Researcher: A leucine on one of the target's strands lies within reach of both the framework and CDR3 of our starting nanobody. The target is an RNA recognition motif-containing protein from Chitinophaga, possibly just one domain of it.

Target sequence: MKIYVGNLHDKASEKELYNLFATFGMVLLIEIFTSGNGKSSGYGYVYMKDSNDGKSAITKLNNLNFMNQFLNIYEIE

Starting nanobody: QVQLVESGGGLVQAGGSLRLSCTASGRTSIISGIAWFRQAPGKEREFLATVELRTDETYYMDSVKGRFTISRDKGKNTVYLQMDSLKPEDTAVYYCTAVNYFGDYQRYWGQGTQVTVSS

The predicted pose of the binder on its target:
């Protein structure tokens, strides 16, 4: 299951995103896209093995205040 | 630290096959997974497939499922990507990446290998 995570703080890391999602199930991979100066560009993808775990993560984490920004999380294809 | 080297890229006709290799060196005992990505000119990097090295469990994105296969020699530091039924749309630089999921999450990248599929 591929999950979009938007409105990330520019200092958010793959480790921090991993820690958020890993409590819901097995995380296969995380990507964060940077702005070209070595910091995140404010979005990423989380790939989870189990679709139900991914749906639970979306429900619980969407609109979470993370590093003073509210996460925008949804399933993409 | 870990170093990754991709190899096996090249020019191939549409419908053809290639086998890529990803060889790891350095502190390879900390690697928990190997994933394959590609990046075509002007596009974002695309995740393709991954293997969990402790269990040999694999996962494929729908775009490559049935055409691409990950394999490895157990006890070797090499993971293979077998690519069959290649299309011009598969033209990209292919990367392997390694992660440590069991301690601190860390990502290691290779330099990439060019795959060109001609019509």
């Amino acid at each position: 299951m591929k999950i979009y995570v938007g409105n990330l703080h520019d200092k958010a890391s793959e480790k921090e995103l991993y820690n958020l999602f890993a409590t819901f199930g097995m995380v296969l991979l995380i990507e964060i896209f940077t702005s070209g100066n070595g910091k995140s560009s404010g979005y990423g993808y989380v790939y989870m093995k189990d679709s139900n775990d991914g749906k639970s993560a979306i429900t619980k984490l969407n609109n979470l205040n993370f590093m003073n920004q509210f996460l925008n999380i949804y399933e993409i294809e | 630290q870990v170093q990754l080297v991709e190899s096996g890229g090249g020019l191939v006709q549409a419908g053809g096959s290639l086998r890529l290799s990803c060889t790891a060196s350095g502190r390879t005992s900390i690697i928990s997974g190997i994933a394959w990505f590609r990046q075509a000119p002007g596009k974002e990097r695309e995740f393709l497939a991954t293997v969990e090295l402790r269990t040999d469990e694999t996962y494929y994105m729908d775009s490559v499922k049935g055409r691409f296969t990950i394999s490895r020699d157990k006890g070797k530091n090499t993971v293979y990507l077998q690519m069959d039924s290649l299309k011009p749309e598969d033209t990209a630089v292919y990367y392997c990446t390694a992660v440590n999921y069991f301690g601190d999450y860390q990502r290691y990248w290779g330099q990439g290998t060019q795959v060109t599929v001609s019509s």

Modeller: That is target L29, touched by binder F37, F47 and R107. Numbering runs sequentially along each chain, without an antibody scheme. All structures and binding outcomes here are computed, and none is measured. Each step makes substitutions in the incumbent, the best binder so far.

Researcher: What comes of E52R and Y59E in CDR2, with Y101N and Y105F in CDR3?

Modeller: The modelled interface is about as good, so the incumbent stays. The pose shifts: R52 hydrogen-bonds to the target's V27 backbone, E59 forms a salt bridge with target K49, and F105 moves to target L29 and E31. Backbone hydrogen bonds to target M1 and L28 disappear, so gains and losses may cancel.

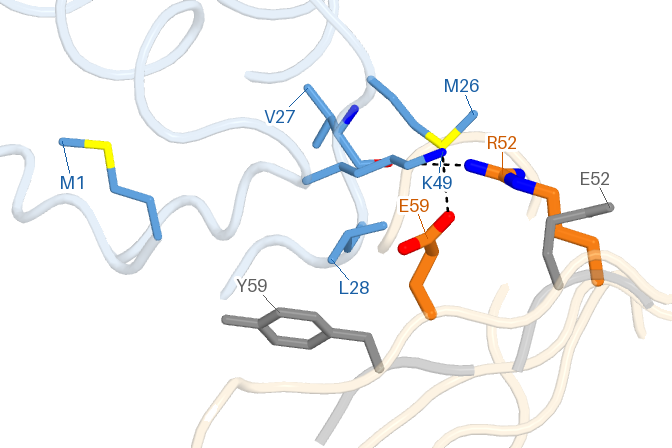
Y59E and E52R near target M1, M26, V27, L28 and K49, with old side chains gray, new ones orange and target residues blue. Each close-up shows one of several predicted models, with close polar atoms joined by dashes; the text counts only contacts that most of the models share.

Researcher: And G103P with R107K, both in CDR3?

Modeller: The modelled interface improves greatly, making this the incumbent. K107 gives up target L29 but keeps arginine's salt bridge to target E14 and hydrogen bond to the I30 backbone. Binder E44, in the framework, gains target Y45, and binder Y101 gains M26. Position 103 has no steady contact either way. Proline may stiffen the loop, but neither substitution is isolated.

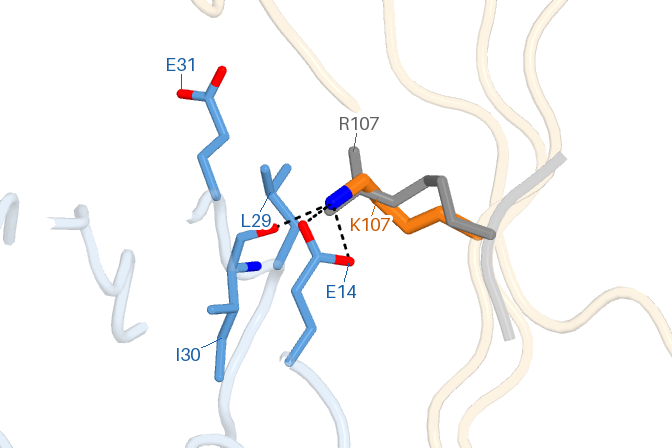
R107K beside target E14, L29, I30 and E31.

Researcher: What about Y59E and Y105F together?

Modeller: The pair is predicted to be very harmful. In the incumbent, binder Y105 hydrogen-bonds to the target's I30 backbone. Phenylalanine, lacking the hydroxyl, loses that bond and the contact with target L29. E59 keeps target L28 and adds K49, without a salt bridge. Binder E44 also leaves target F33 and Y45.

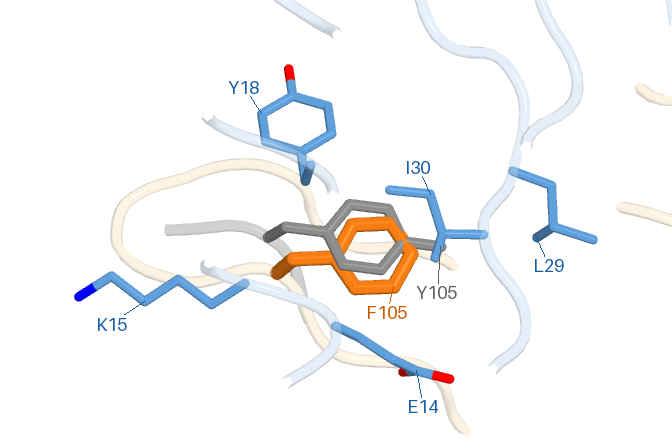
Y105F among target E14, K15, Y18, L29 and I30.

Researcher: How do Y59G and, in CDR3, D104G fare?

Modeller: This variant is far less likely to bind, by the model, and has no reliable placement. Glycine removes the ring resting on target L28 and the carboxylate paired with target K15. Either loss could matter, as could the added flexibility.

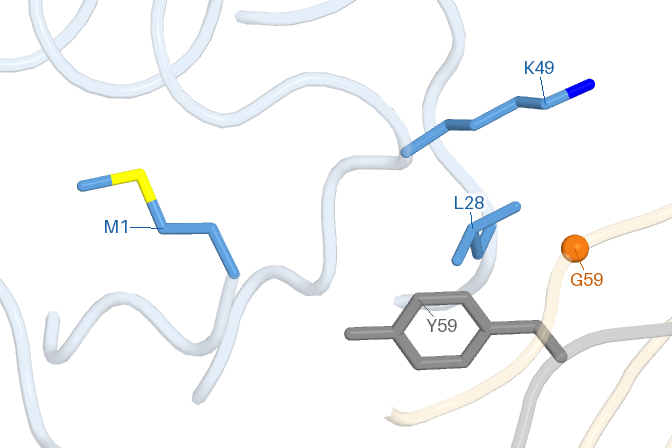
Y59G with target M1, L28 and K49.

Researcher: Take A35I in CDR1 and T50V in CDR2, plus Y101D and D104M.

Modeller: They underperform badly in silico. I35 and V50 make closer contact with target L29 and L28, respectively. However, D101 retains only target Y18, losing M26, L28 and the backbone hydrogen bond there, while uncharged M104 cannot form the salt bridge to target K15. The added hydrophobic contact apparently does not compensate.

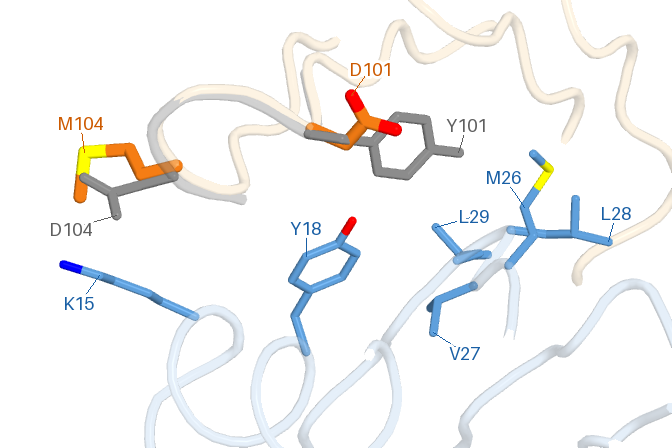
Y101D and D104M near target K15, Y18 and M26 through L29.

Researcher: What happens with T50K, E57L and Y59G in CDR2, plus D104E?

Modeller: The modelled interaction gets much weaker, and the pose is uncertain. Leucine cannot replace binder E57's salt bridge to target K49, and lysine brings charge near hydrophobic target L28, just as the ring at 59 goes. E104 keeps its charge, but its own effect is hidden.

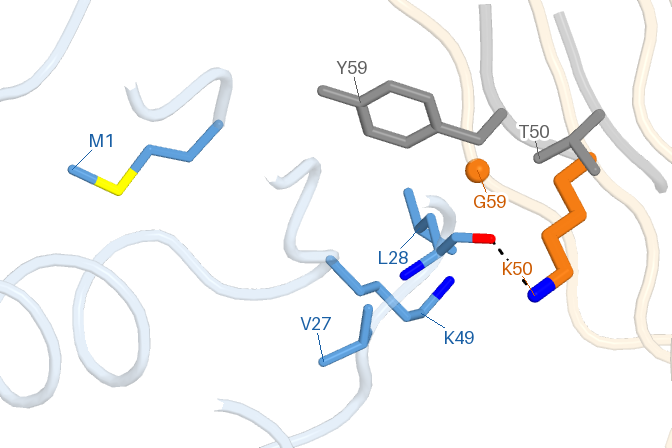
Y59G and T50K near target M1, V27, L28 and K49.

Researcher: And V99I with Y101R, in CDR3?

Modeller: The pair is predicted to be helpful and is carried forward. Valine only grazed target L28, whereas the larger isoleucine rests against L29. R101 keeps target Y18 and L28 and hydrogen-bonds to the backbone of both V27 and L28, which suits a long side chain tipped with donors. Target M26 passes from binder position 101 to E52. Either substitution could account for the gain.

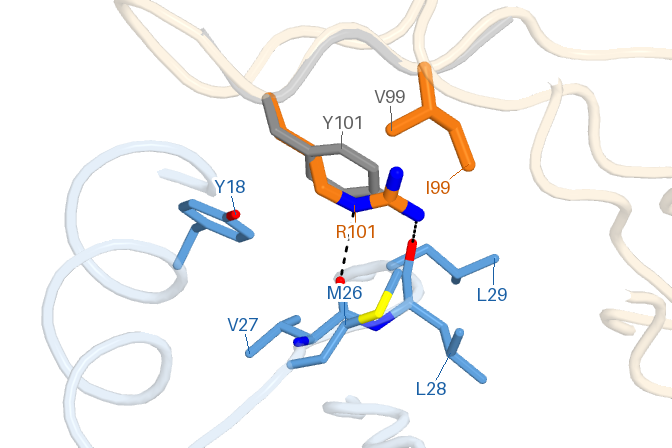
Y101R and V99I beside target Y18 and M26 through L29.

Researcher: What do Y105F and K107R do?

Modeller: The modelled interface deteriorates sharply. R107 makes the same salt bridge and backbone bond as lysine, but F105 loses target L29 and I30, hydrogen bond included. Binder R101 also slips from its packing against target L28. The missing hydroxyl is a plausible cause, though arginine may contribute.

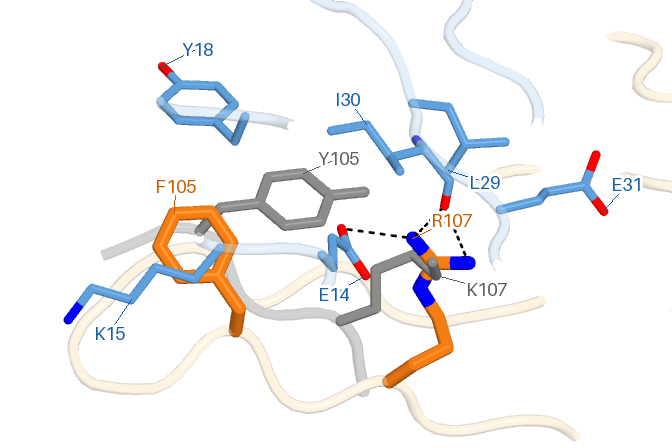
Y105F and K107R near target E14, K15, Y18, L29, I30 and E31.

Researcher: Suppose we make I99N and R101N.

Modeller: Binding becomes much less likely, by the model. N99 still meets target L29, but sets a polar amide against a hydrocarbon. N101 touches only target Y18 and seems too short to reach the V27 and L28 backbone.

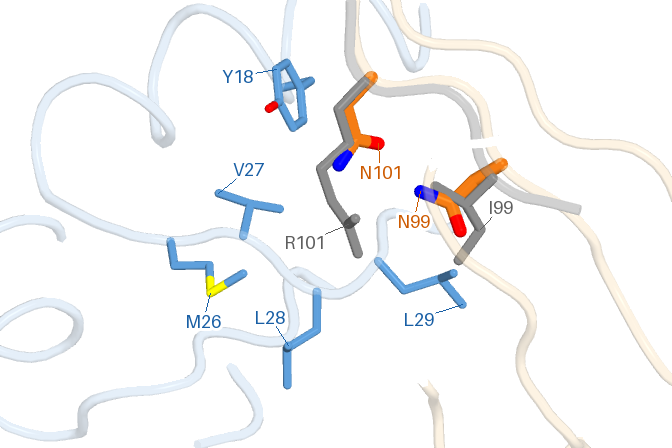
R101N and I99N with target Y18 and M26 through L29.

Researcher: How about S32D in CDR1, L53I and D56G in CDR2, and Q106Y in CDR3?

Modeller: This set outperforms the incumbent in silico and replaces it. None of these positions touches the target steadily, before or after, so the contacts do not explain the gain.

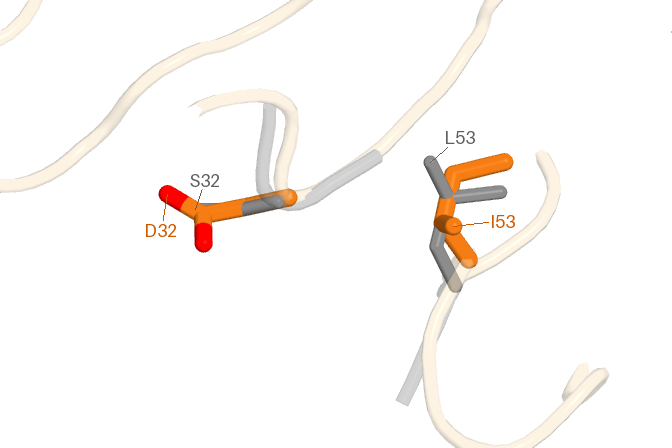
S32D and L53I, with no target residue close enough to draw.

Researcher: What follows from E57W, Y59I, Y105K and K107M?

Modeller: The modelled interaction weakens greatly, with no dependable pose. The substitutions remove the charges that pair with target K49 and E14, along with the rings lying against target L28 and Y18. The blame cannot be divided among them.

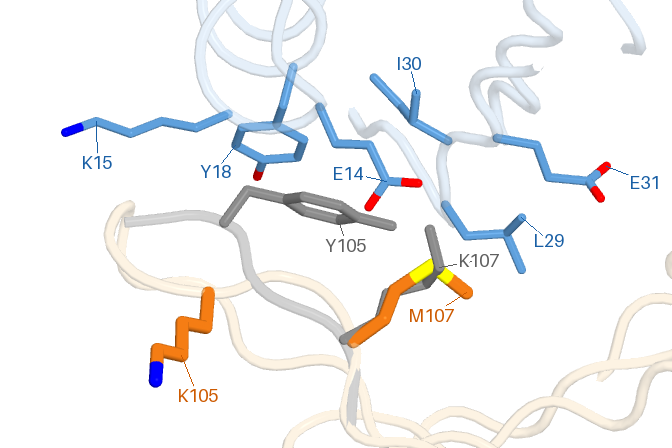
Y105K and K107M, laid onto the incumbent's pose, near target E14, K15, Y18 and L29 through E31.

Researcher: And E52V with Y59A?

Modeller: They are predicted to do considerable harm. V52 still touches target M26, but A59 loses target K49 and only brushes L28. Binder T50 picks up L28, while binder E44 loses contact with target Y45. Alanine may be too small to cover this patch.

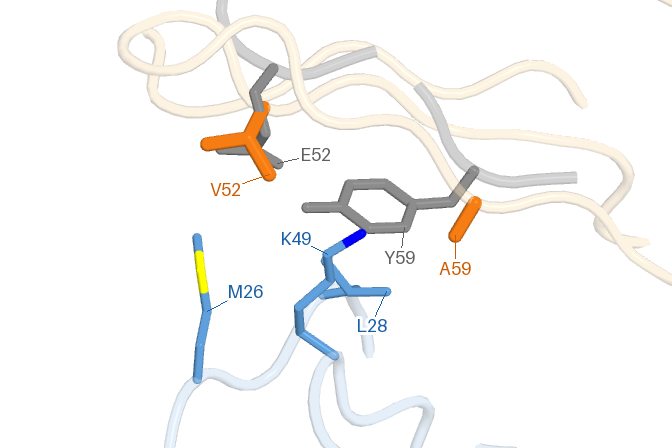
E52V and Y59A beside target M26, L28 and K49.

Researcher: What about E57W with Y59W?

Modeller: The pair is predicted to be harmless, though no real gain, so the incumbent stands. W57 trades the salt bridge for packing against target L28 and K49, and W59 spreads over target M1, L28 and Y47. Framework contacts from binder F37, E44 and M61 are lost. Broad rings may be making up for those losses.

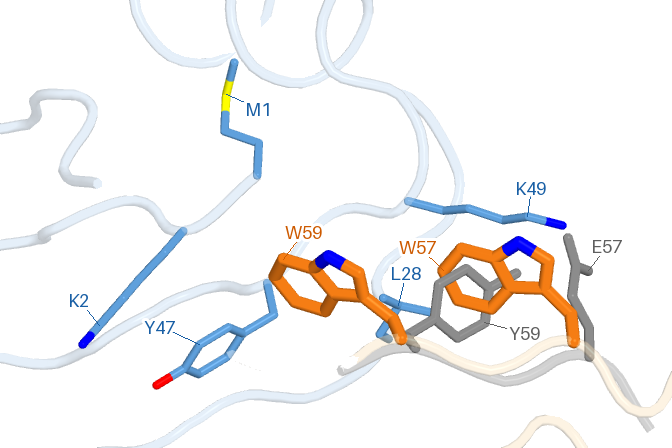
Y59W and E57W near target M1, K2, L28, Y47 and K49.

Researcher: How does E57R with Y105F turn out?

Modeller: It underperforms by a wide margin in silico. R57 puts positive charge beside target K49, where glutamate offered attraction. F105 keeps all of tyrosine's packing but loses the hydrogen bond to the target's I30 backbone. Both changes are plausibly costly.

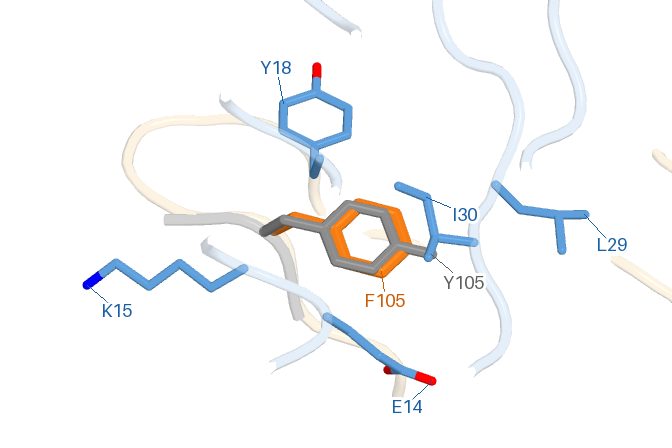
Y105F against target E14, K15, Y18, L29 and I30.

Researcher: And E57P with Y105A?

Modeller: The modelled interface deteriorates severely, and the binder cannot be placed with confidence. Proline removes the partner for target K49 and may distort CDR2. Alanine lacks the ring that spans target E14, Y18, L29 and I30.

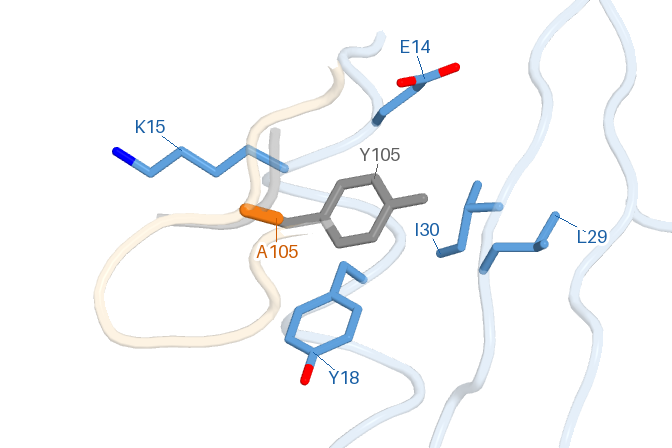
Y105A, laid onto the incumbent's pose, with target E14, K15, Y18, L29 and I30.

Researcher: Consider E52R, Y59R, I99H and D104R.

Modeller: The result is far less likely to bind, by the model, and its pose is unresolved. Arginines replace residues that touch target M26, K49 and K15, so repulsion from those lysines is a reasonable suspicion. Histidine is also a more polar neighbor for target L29.

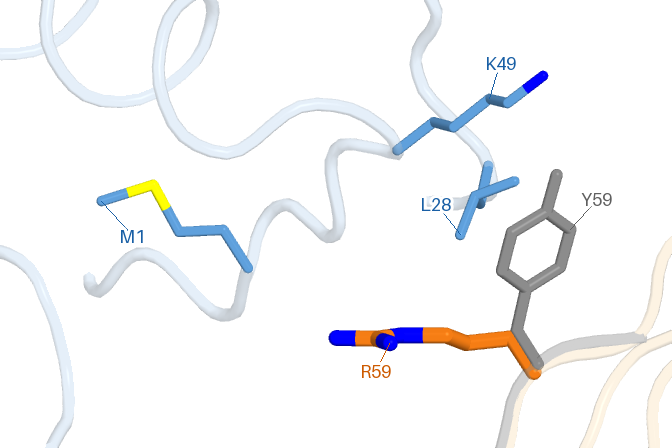
Y59R, laid onto the incumbent's pose, near target M1, L28 and K49.

Researcher: What do Y59W, R101A, Y105L and K107T give?

Modeller: A much weaker modelled interaction, without a trustworthy pose. The CDR3 substitutions remove side chains that bond to the target's V27, L28 and I30 backbone and pair with its E14. They seem likelier culprits than W59, which was tolerated alongside W57.

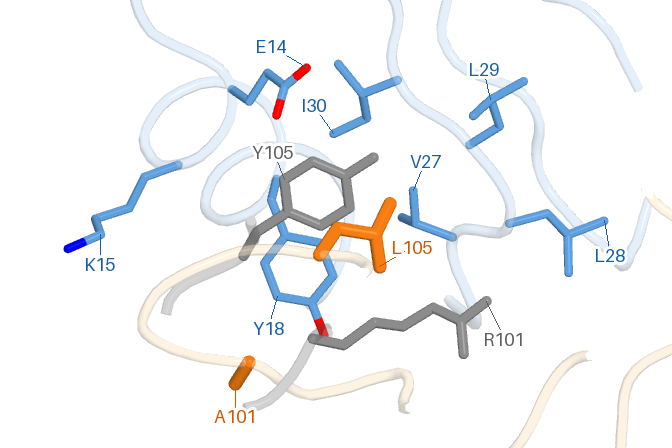
Y105L and R101A near target E14, K15, Y18 and V27 through I30.

Researcher: Which design is best overall?

Modeller: The one carrying G103P, R107K, V99I, Y101R, S32D, L53I, D56G and Q106Y. It far outperforms the start in silico, with a confidently predicted interface.

Final sequence: QVQLVESGGGLVQAGGSLRLSCTASGRTSIIDGIAWFRQAPGKEREFLATVEIRTGETYYMDSVKGRFTISRDKGKNTVYLQMDSLKPEDTAVYYCTAINRFPDYYKYWGQGTQVTVSS

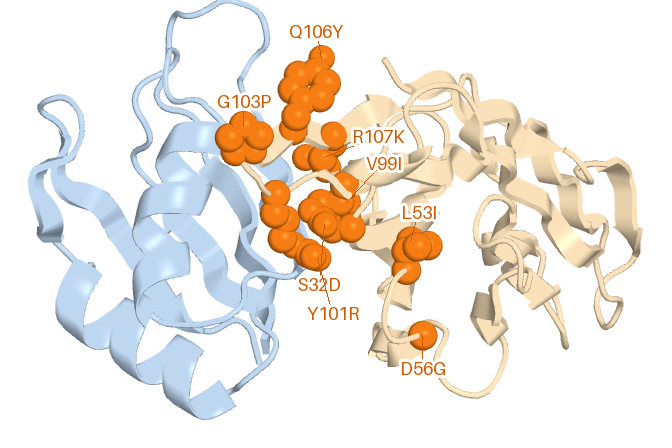
The final complex, with the target pale blue, the binder pale orange and side chains that differ from the start as orange spheres.

Researcher: What does this target want from a binder?

Modeller: The predictions favor hydrophobic cover for target L28 and L29, from an aromatic residue at binder position 59, isoleucine at 99, and framework F37 and F47. They favor hydrogen bonds to the target's V27, L28 and I30 backbone from binder R101, Y105 and K107, with R101 and Y105 also resting on target Y18.

Around that core, binder K107 pairs with target E14, D104 with target K15, and E57 with target K49, although tryptophans at both 57 and 59 do about as well. Binder E44 hydrogen-bonds to target Y43 and Y45.

Substitutions always came in groups, so individual preferences are inferences. Still, the predictions argue against tiny residues at 59, short ones at 101, positive charge facing the target's lysines, and giving up Y105 once its backbone hydrogen bond has formed.